# Design review: a nanobody against a Bacteroidota KTSC domain protein

The starting design was a 126-residue nanobody modelled against a KTSC domain-containing protein from Bacteroidota. All structures and outcomes here were computed, and none was measured in an assay. Numbering runs sequentially along each chain.

Target: MYTFITNNFMKKYIYLFIFVVLLEGRIESQSCFDLPKRFYSYSQAINEIQNAIFKFKDKLPYGKSSWISSAFFYSCDGVNGYIVISTDKDKEYIHEKVPSRIWTEFKNAISSGSYYVKNIKGRYELILSR

Starting binder: QVQLQESGGGLVQAGGSLTLSCAVSGLTSDLYLVGWFRQAPGKEREFVAAILSIGGTTYYTDSVKGRFTISRDNAKNTVFLQMNSLKPEDTAVYYCAAVEVTFFVDYSDPSDYDYWGQGTQVTVSS

The two are predicted to dock like this:
């Protein structure tokens, strides 16, 4: 009796715990409007941006650069946003307040790697809190 | 349906100030961009300033930074362009424009704006 009740009780709480964790996961996925204006580190910024809900997202198609393995654009308003770039050497770069025009030109360039070096590198730098 | 009406243009001496107003009605989205463009005789329409409906982010062309300020009223149905330290090269017809943001928008490209006012003349005499 007590063992059976305890086992069913534990199963009930396991399912409630899973359900609460799933709800908390959905609730913890914050809107991009709730992101801080400044981050304390580049790794914090990249992690929070990749986990936030953005209304406008885009990515660089395969084969647009010899050294960029991936690039993503995250925009809350469709007018400007973040670029997160991963290289073939496992380096990550992040830019903020990038106009959507710049992303569109980068994505559509004959060589997105050359476009980055000429038009994005050294610009739109993410400014940390400290 | 969507209507934009500019007012506040006129003649002003160099170094003077002027405030343009754009009354906006008929927009159905909460996320929209309102911009000011200007066109001098013989020139193409050029971007001046823009303001986003959510968060209030502002954008300016380089030649007006520090002199012009774009803002919205509390009712969010009037957009203002405060123009200070005016120069003869600021002489143009000023247009208010708007777009509801449903995809990526270049705030500086007039072709990305769907709704336009009739324009108001600003003349800066030397």
């Amino acid at each position: 009796m007590y063992t059976f009740i305890t086992n069913n009780f534990m199963k009930k709480y396991i399912y409630l715990f899973i359900f609460v964790v799933l709800l908390e996961g959905r609730i913890e996925s914050q809107s991009c409007f709730d992101l801080p204006k400044r981050f304390y580190s580049y790794s914090q910024a990249i992690n929070e941006i990749q986990n936030a809900i953005f209304k406008f997202k885009d990515k660089l198609p395969y084969g647009k650069s010899s050294w960029i393995s991936s690039a993503f654009f995250y925009s809350c308003d469709g007018v400007n946003g973040y670029i997160v770039i991963s290289t073939d050497k496992d380096k990550e770069y992040i830019h903020e307040k990038v106009p959507s025009r710049i992303w569109t030109e980068f994505k559509n360039a004959i060589s997105s790697g050359s476009y980055y070096v000429k038009n994005i590198k050294g610009r739109y730098e993410l400014i940390l809190s400290r | 349906q969507v209507q934009l009406q500019e007012s506040g243009g006129g003649l002003v001496q160099a170094g003077g100030s002027l405030t343009l107003s754009c009354a906006v009605s008929g927009l159905t989205s909460d996320l929209y961009l309102v911009g000011w463009f200007r066109q001098a005789p013989g020139k193409e329409r050029e971007f001046v300033a823009a303001i986003l409906s959510i968060g209030g982010t502002t954008y300016y062309t380089d030649s007006v930074k520090g002199r012009f300020t774009i803002s919205r009223d509390n009712a969010k149905n009037t957009v203002f362009l405060q123009m200070n330290s005016l120069k003869p090269e600021d002489t143009a017809v000023y247009y208010c424009a708007a777009v509801e943001v449903t995809f990526f928008v270049d705030y500086s490209d007039p072709s990305d704006y769907d709704y336009w006012g009739q324009g108001t003349q600003v003349t800066v005499s030397s």

The binder's CDR3 made most of the contacts. Phe104 lay against target Phe56, Asp58, Phe73, Gly78 and Ser100, while Val101 also met target Phe56. Val105 formed a backbone hydrogen bond with target Gly78, Asp106 made a salt bridge with target Arg101, and Tyr107 rested on target Val79.

In CDR1, Leu31 packed against target Phe56 and Asp77. In CDR2, Leu52 met target Asp77, Ile54 met target Phe33, and Tyr59 lay on target Val79 while hydrogen-bonding to target Asn80.

## Variant 1

Leu52→Ile + Val101→Tyr sent predicted binding far below the starting design's. No reliable pose emerged. Tyrosine may have been too bulky for valine's place beside target Phe56, but the altered branching next to target Asp77 could also have contributed.

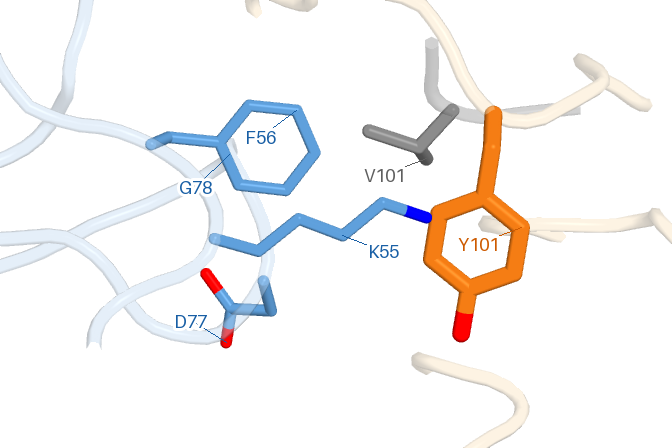
Val101→Tyr overlaid on the earlier pose, with the old side chain gray, the new one orange, and target Lys55, Phe56, Asp77 and Gly78 blue. Only one of the repeated predictions is pictured each time, with dashes for its possible hydrogen bonds; the description keeps to bonds found in a majority of the models.

## Variant 2

Val101→Ile was a gain for predicted binding and became the running best. Like valine, isoleucine packed against target Phe56. Its extra carbon plausibly covered more of that hydrophobic ring.

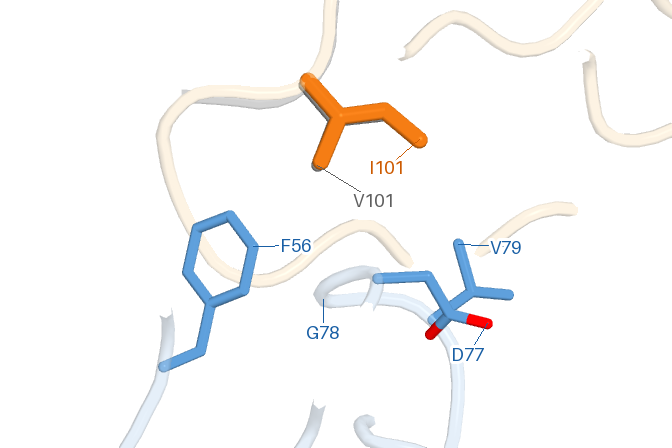
Val101→Ile beside target Phe56, Asp77, Gly78 and Val79.

## Variant 3

For Tyr59→His + Phe104→Leu + Val105→Ala, predicted binding deteriorated sharply, leaving no dependable pose. All three side chains shrank. Alanine could in principle keep the backbone bond to target Gly78, so suspicion fell more on the lost tyrosine at target Asn80 and the lost ring between target Phe56 and Phe73.

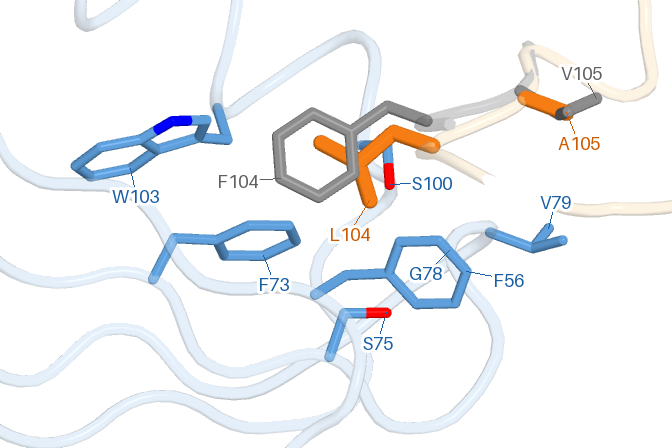
Phe104→Leu + Val105→Ala overlaid on the earlier pose, near target Phe56, Phe73 and Gly78.

## Variant 4

The modelled grip of Leu31→Val + Phe104→Thr + Tyr107→Ser loosened greatly, and the binder could not be placed with confidence. Smaller side chains, two of them polar, replaced those covering target Phe56, Phe73 and Val79. Lost hydrophobic packing was a likely cause, though no single change could be blamed.

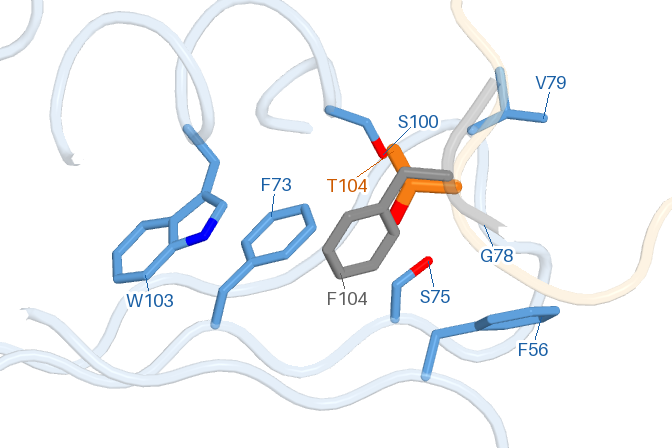
Phe104→Thr overlaid on the earlier pose, near target Phe56, Phe73 and Ser100.

## Variant 5

The binder with Leu31→Ala + Phe103→Leu + Asp106→Glu was predicted to underperform the running best by far. Its position was unresolved. Alanine lacked leucine's reach toward target Phe56 and Asp77, perhaps the main cost, since Phe103 had only grazed the target and glutamate preserved the charge facing target Arg101.

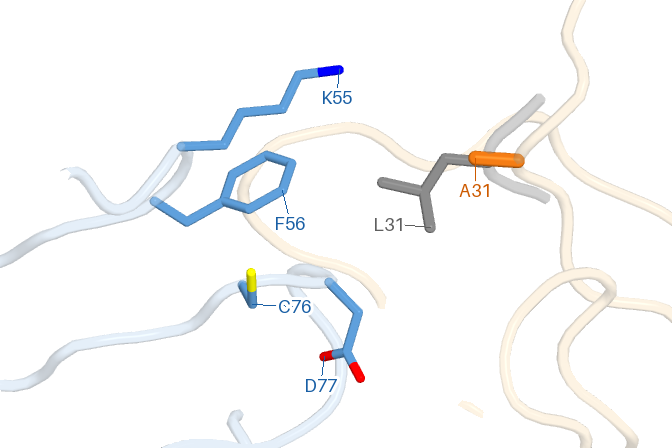
Leu31→Ala overlaid on the earlier pose, near target Phe56 and Asp77.

## Variant 6

The Leu52→Thr + Phe103→Gly + Asp109→Ser variant was predicted to bind better, and all three changes were carried forward. Thr52 only brushed target Asp77 and Val79, Gly103 remained marginal, and position 109 still made no steady contact. Binder Tyr107, however, gained packing against target Pro99. Glycine may have let CDR3 settle differently, but its effect was not isolated.

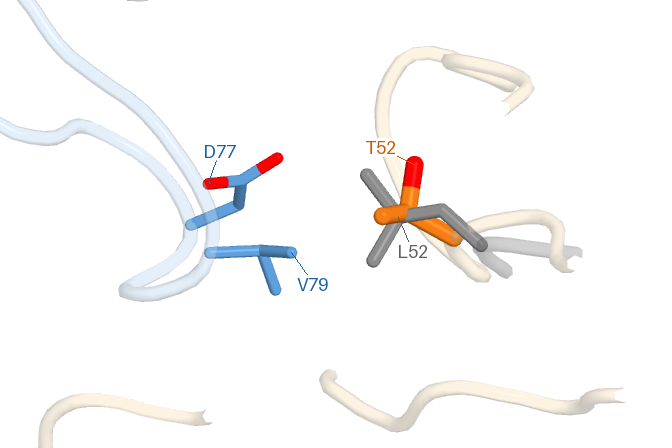
Leu52→Thr beside target Asp77 and Val79.

## Variant 7

Leu31→Val + Thr57→Ser brought predicted binding far below the running best. Val31 lost target Phe56 and merely skimmed Lys55 and Asp77, while Ser57 kept threonine's faint contacts with target Asp77 and Asn80. That pointed to valine being too short.

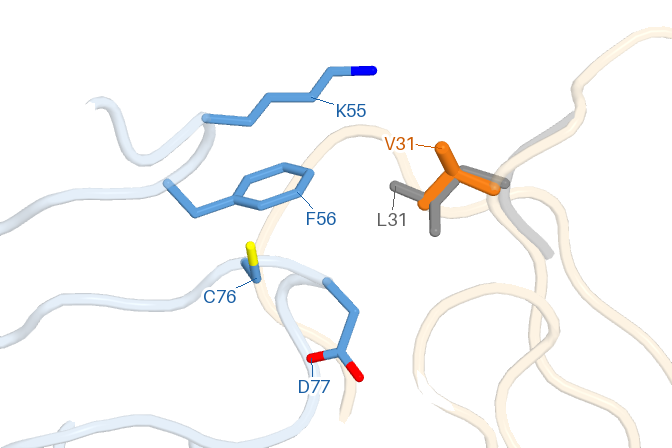
Leu31→Val beside target Lys55, Phe56 and Asp77.

## Variant 8

Ile54→Thr + Ile101→Val + Gly103→Phe was a loss for predicted binding. Thr54 still met target Phe33, Val101 met target Phe56 and Gly78, and Phe103 stayed peripheral. Binder Leu33 even gained contact with target Val79, so the contacts did not explain the decline. The return to valine may have contributed, given variant 2.

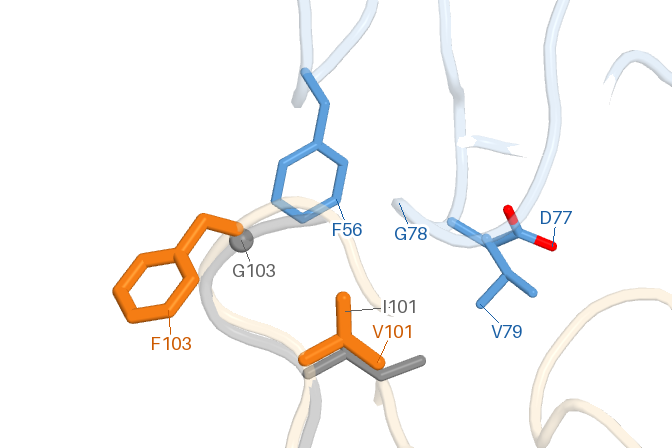
Ile101→Val + Gly103→Phe beside target Phe56, Gly78 and Val79.

## Variant 9

For Tyr32→Asn, predicted binding deteriorated steeply, with no trustworthy pose. Tyr32 had made no steady target contact, so the cause was probably indirect. Its ring may have braced the binding loops, including neighboring Leu31.

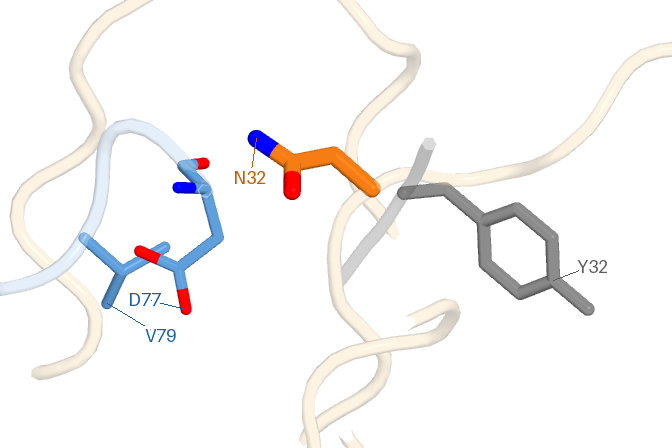
Tyr32→Asn overlaid on the earlier pose, with target Asp77 and Val79.

## Variant 10

The computed grip of Leu31→Lys + Tyr59→Ile + Ile101→Val loosened drastically, and no clear pose remained. Lysine offered a charge to target Asp77 but was probably a poorer partner for target Phe56. Isoleucine had no hydroxyl to bond with target Asn80, and valine undid an earlier gain. Any of these could have mattered.

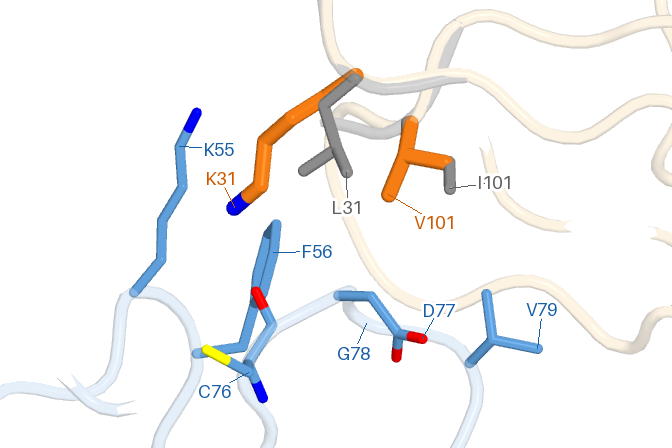
Leu31→Lys + Ile101→Val overlaid on the earlier pose, near target Phe56 and Asp77.

## Variant 11

The binder with Ile101→Leu + Asp114→Lys was predicted to outbind the running best and replaced it. Position 101 shifted its packing from target Phe56 to Asp77 and Val79, suggesting that leucine's branching suited that loop. Position 114 had no steady contact before or after, although an indirect effect of its charge reversal could not be excluded.

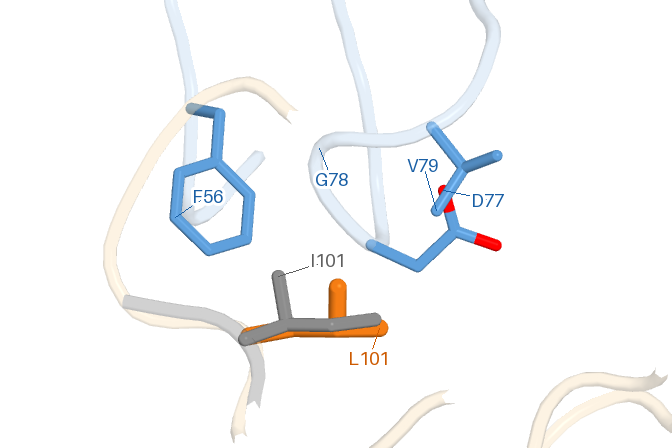
Ile101→Leu beside target Phe56, Asp77 and Val79.

## Variant 12

The Leu31→Met + Ile54→Leu + Phe104→Ile variant was predicted to bind much worse. Ile104 kept target Phe73 and Ser100 but lost Phe56, Asp58 and Gly78. Met31 also left target Phe56, lying instead against Phe33, Lys55 and Asp77. Leu54 stayed on target Phe33, and binder Leu101 gained a backbone hydrogen bond to target Lys55. Uncovering target Phe56 from two sides probably outweighed the additions.

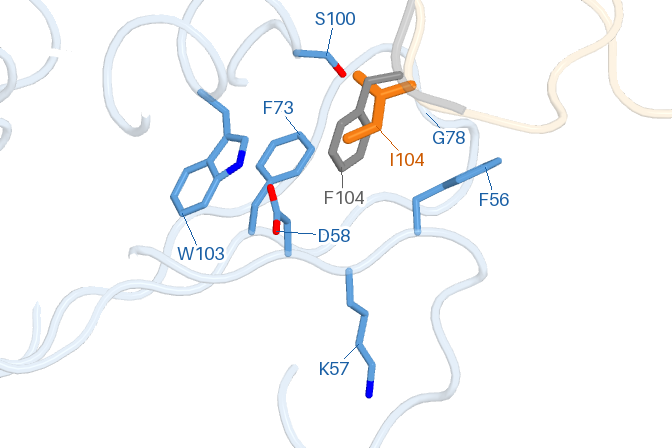
Phe104→Ile beside target Phe56, Asp58, Phe73 and Ser100.

## Variant 13

Tyr59→Asp + Leu101→Gln + Gly103→Ala drove predicted binding far down and left the pose uncertain. Two side chains that had packed on target Val79 became polar, a plausible cost. Alanine may also have restricted the CDR3 backbone.

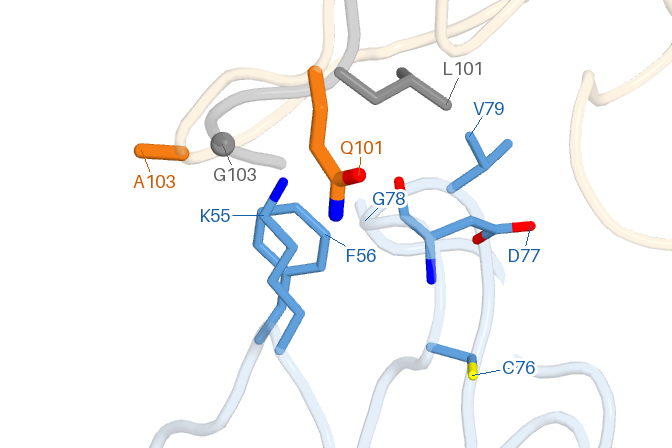
Leu101→Gln + Gly103→Ala overlaid on the earlier pose, near target Asp77, Gly78 and Val79.

## Variant 14

Leu31→Asn was a large loss for predicted binding. Asn31 gave up target Phe56 and Asp77, retaining only a glancing contact with target Lys55. Asparagine resembles leucine in shape but is polar, so this single change suggested that the site needed hydrophobic character as well as reach.

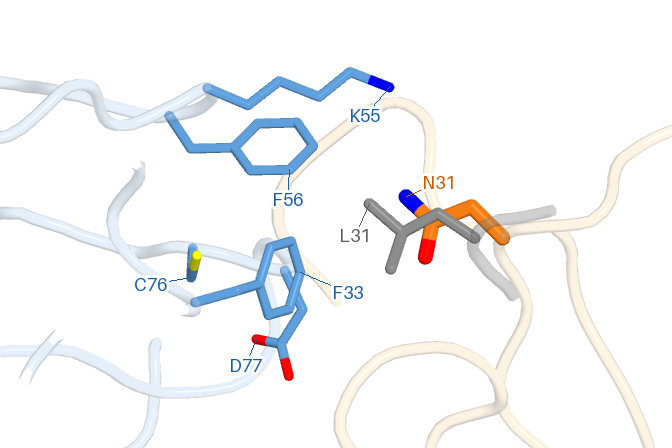
Leu31→Asn beside target Lys55, Phe56 and Asp77.

## Variant 15

For Leu101→Phe, predicted binding deteriorated markedly, and no convincing pose formed. The side chain stayed hydrophobic, so the space beside target Asp77 and Val79 probably could not take a rigid ring. Tyrosine in variant 1 fitted the same reading.

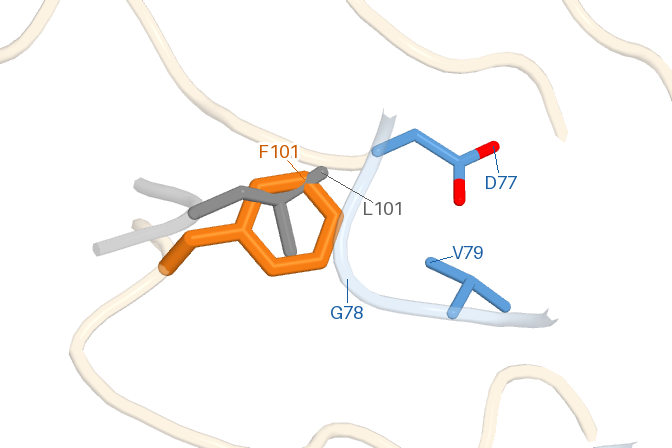
Leu101→Phe beside target Asp77, Gly78 and Val79.

## Variant 16

The modelled grip of Phe104→Val loosened severely, without a reliable pose. Valine presumably could not span the patch from target Phe56 to Phe73 and Ser100. This isolated change supported a need for the broad aromatic ring, consistent with the leucine, threonine and isoleucine variants.

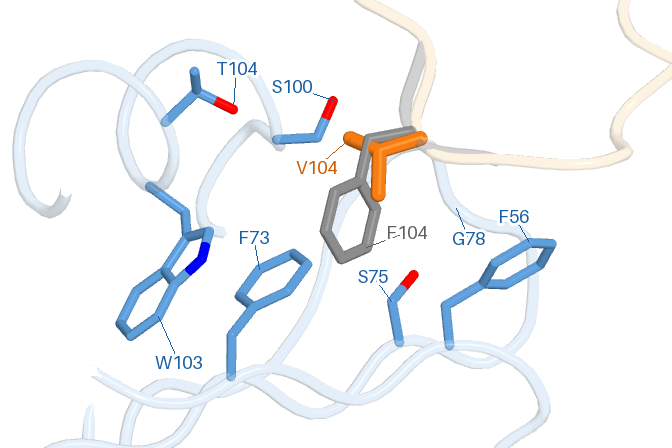
Phe104→Val beside target Phe56, Phe73 and Ser100.

## Variant 17

The binder with Leu101→Gln + Thr102→Lys + Phe104→Thr was predicted to fall far short of the running best, and its placement was unclear. Two hydrophobic contacts became polar, and a charge arrived where Thr102 had grazed target Phe56. Given variant 16, losing the ring at 104 may have been enough.

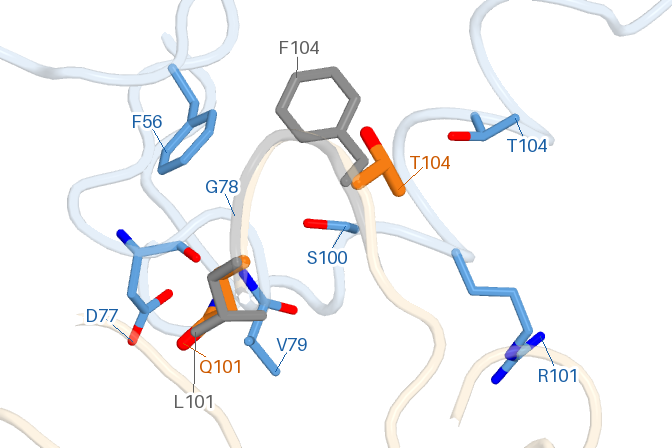
Phe104→Thr + Leu101→Gln overlaid on the earlier pose, near target Phe56, Asp77 and Val79.

## Variant 18

The Leu101→Met + Thr102→Ile + Gly103→Leu variant was predicted to bind far worse, with no settled pose. Methionine may have fitted target Asp77 and Val79 less well, or the larger neighbors may have distorted CDR3. The earlier contacts could not distinguish these explanations.

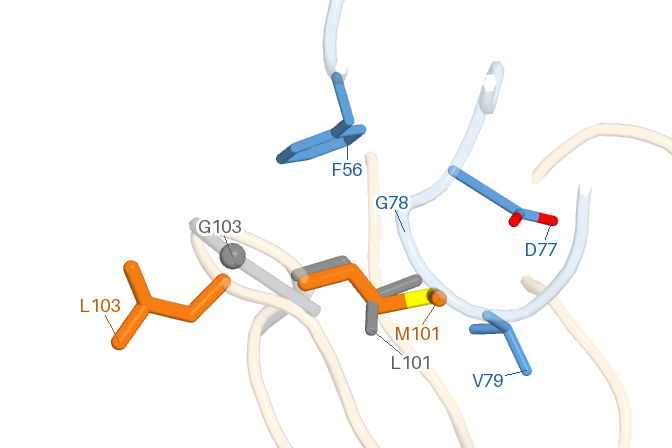
Leu101→Met + Gly103→Leu overlaid on the earlier pose, near target Phe56, Asp77 and Val79.

## The best design

Variant 11 was the best overall, with a confidently modelled interface and predicted binding far better than the start. It carried Leu52→Thr + Val101→Leu + Phe103→Gly + Asp109→Ser + Asp114→Lys.

Final binder: QVQLQESGGGLVQAGGSLTLSCAVSGLTSDLYLVGWFRQAPGKEREFVAAITSIGGTTYYTDSVKGRFTISRDNAKNTVFLQMNSLKPEDTAVYYCAAVELTGFVDYSSPSDYKYWGQGTQVTVSS

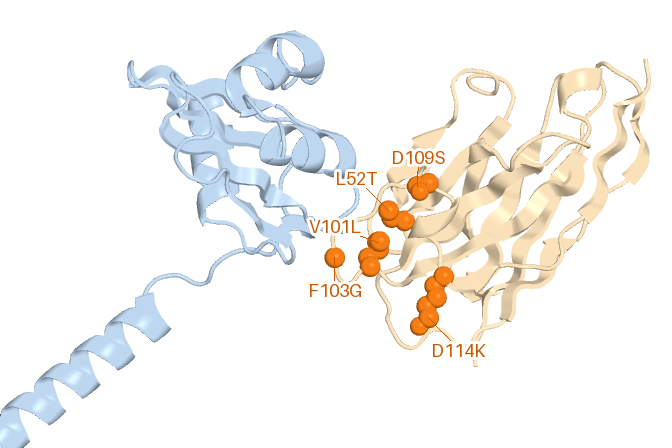
The final complex, with the target pale blue, the binder pale orange, and side chains that differ from the start as orange spheres.

## What this target wants

The predictions favored hydrophobic cover over target Phe56, Phe73 and the Asp77–Val79 loop. On the binder, that meant an aromatic ring at 104, leucine at 31, and a medium-sized branched side chain at 101, where isoleucine beat valine and leucine appeared in the best design. Tyr32 was also worth keeping despite making no steady contact.

The best design retained Ile54 on target Phe33, Tyr59 on target Val79 and Asn80, Asp106 against target Arg101, Tyr107 on target Val79 and Pro99, and the Val105 backbone bond to target Gly78. These positions were only changed in combinations, so their individual requirements remained less certain. Binder positions 52, 103, 109 and 114 accepted some change.

The predictions argued against shorter or polar side chains at 31, smaller nonaromatic ones at 104, a ring at 101, and replacing the ring at 32 with a small polar group.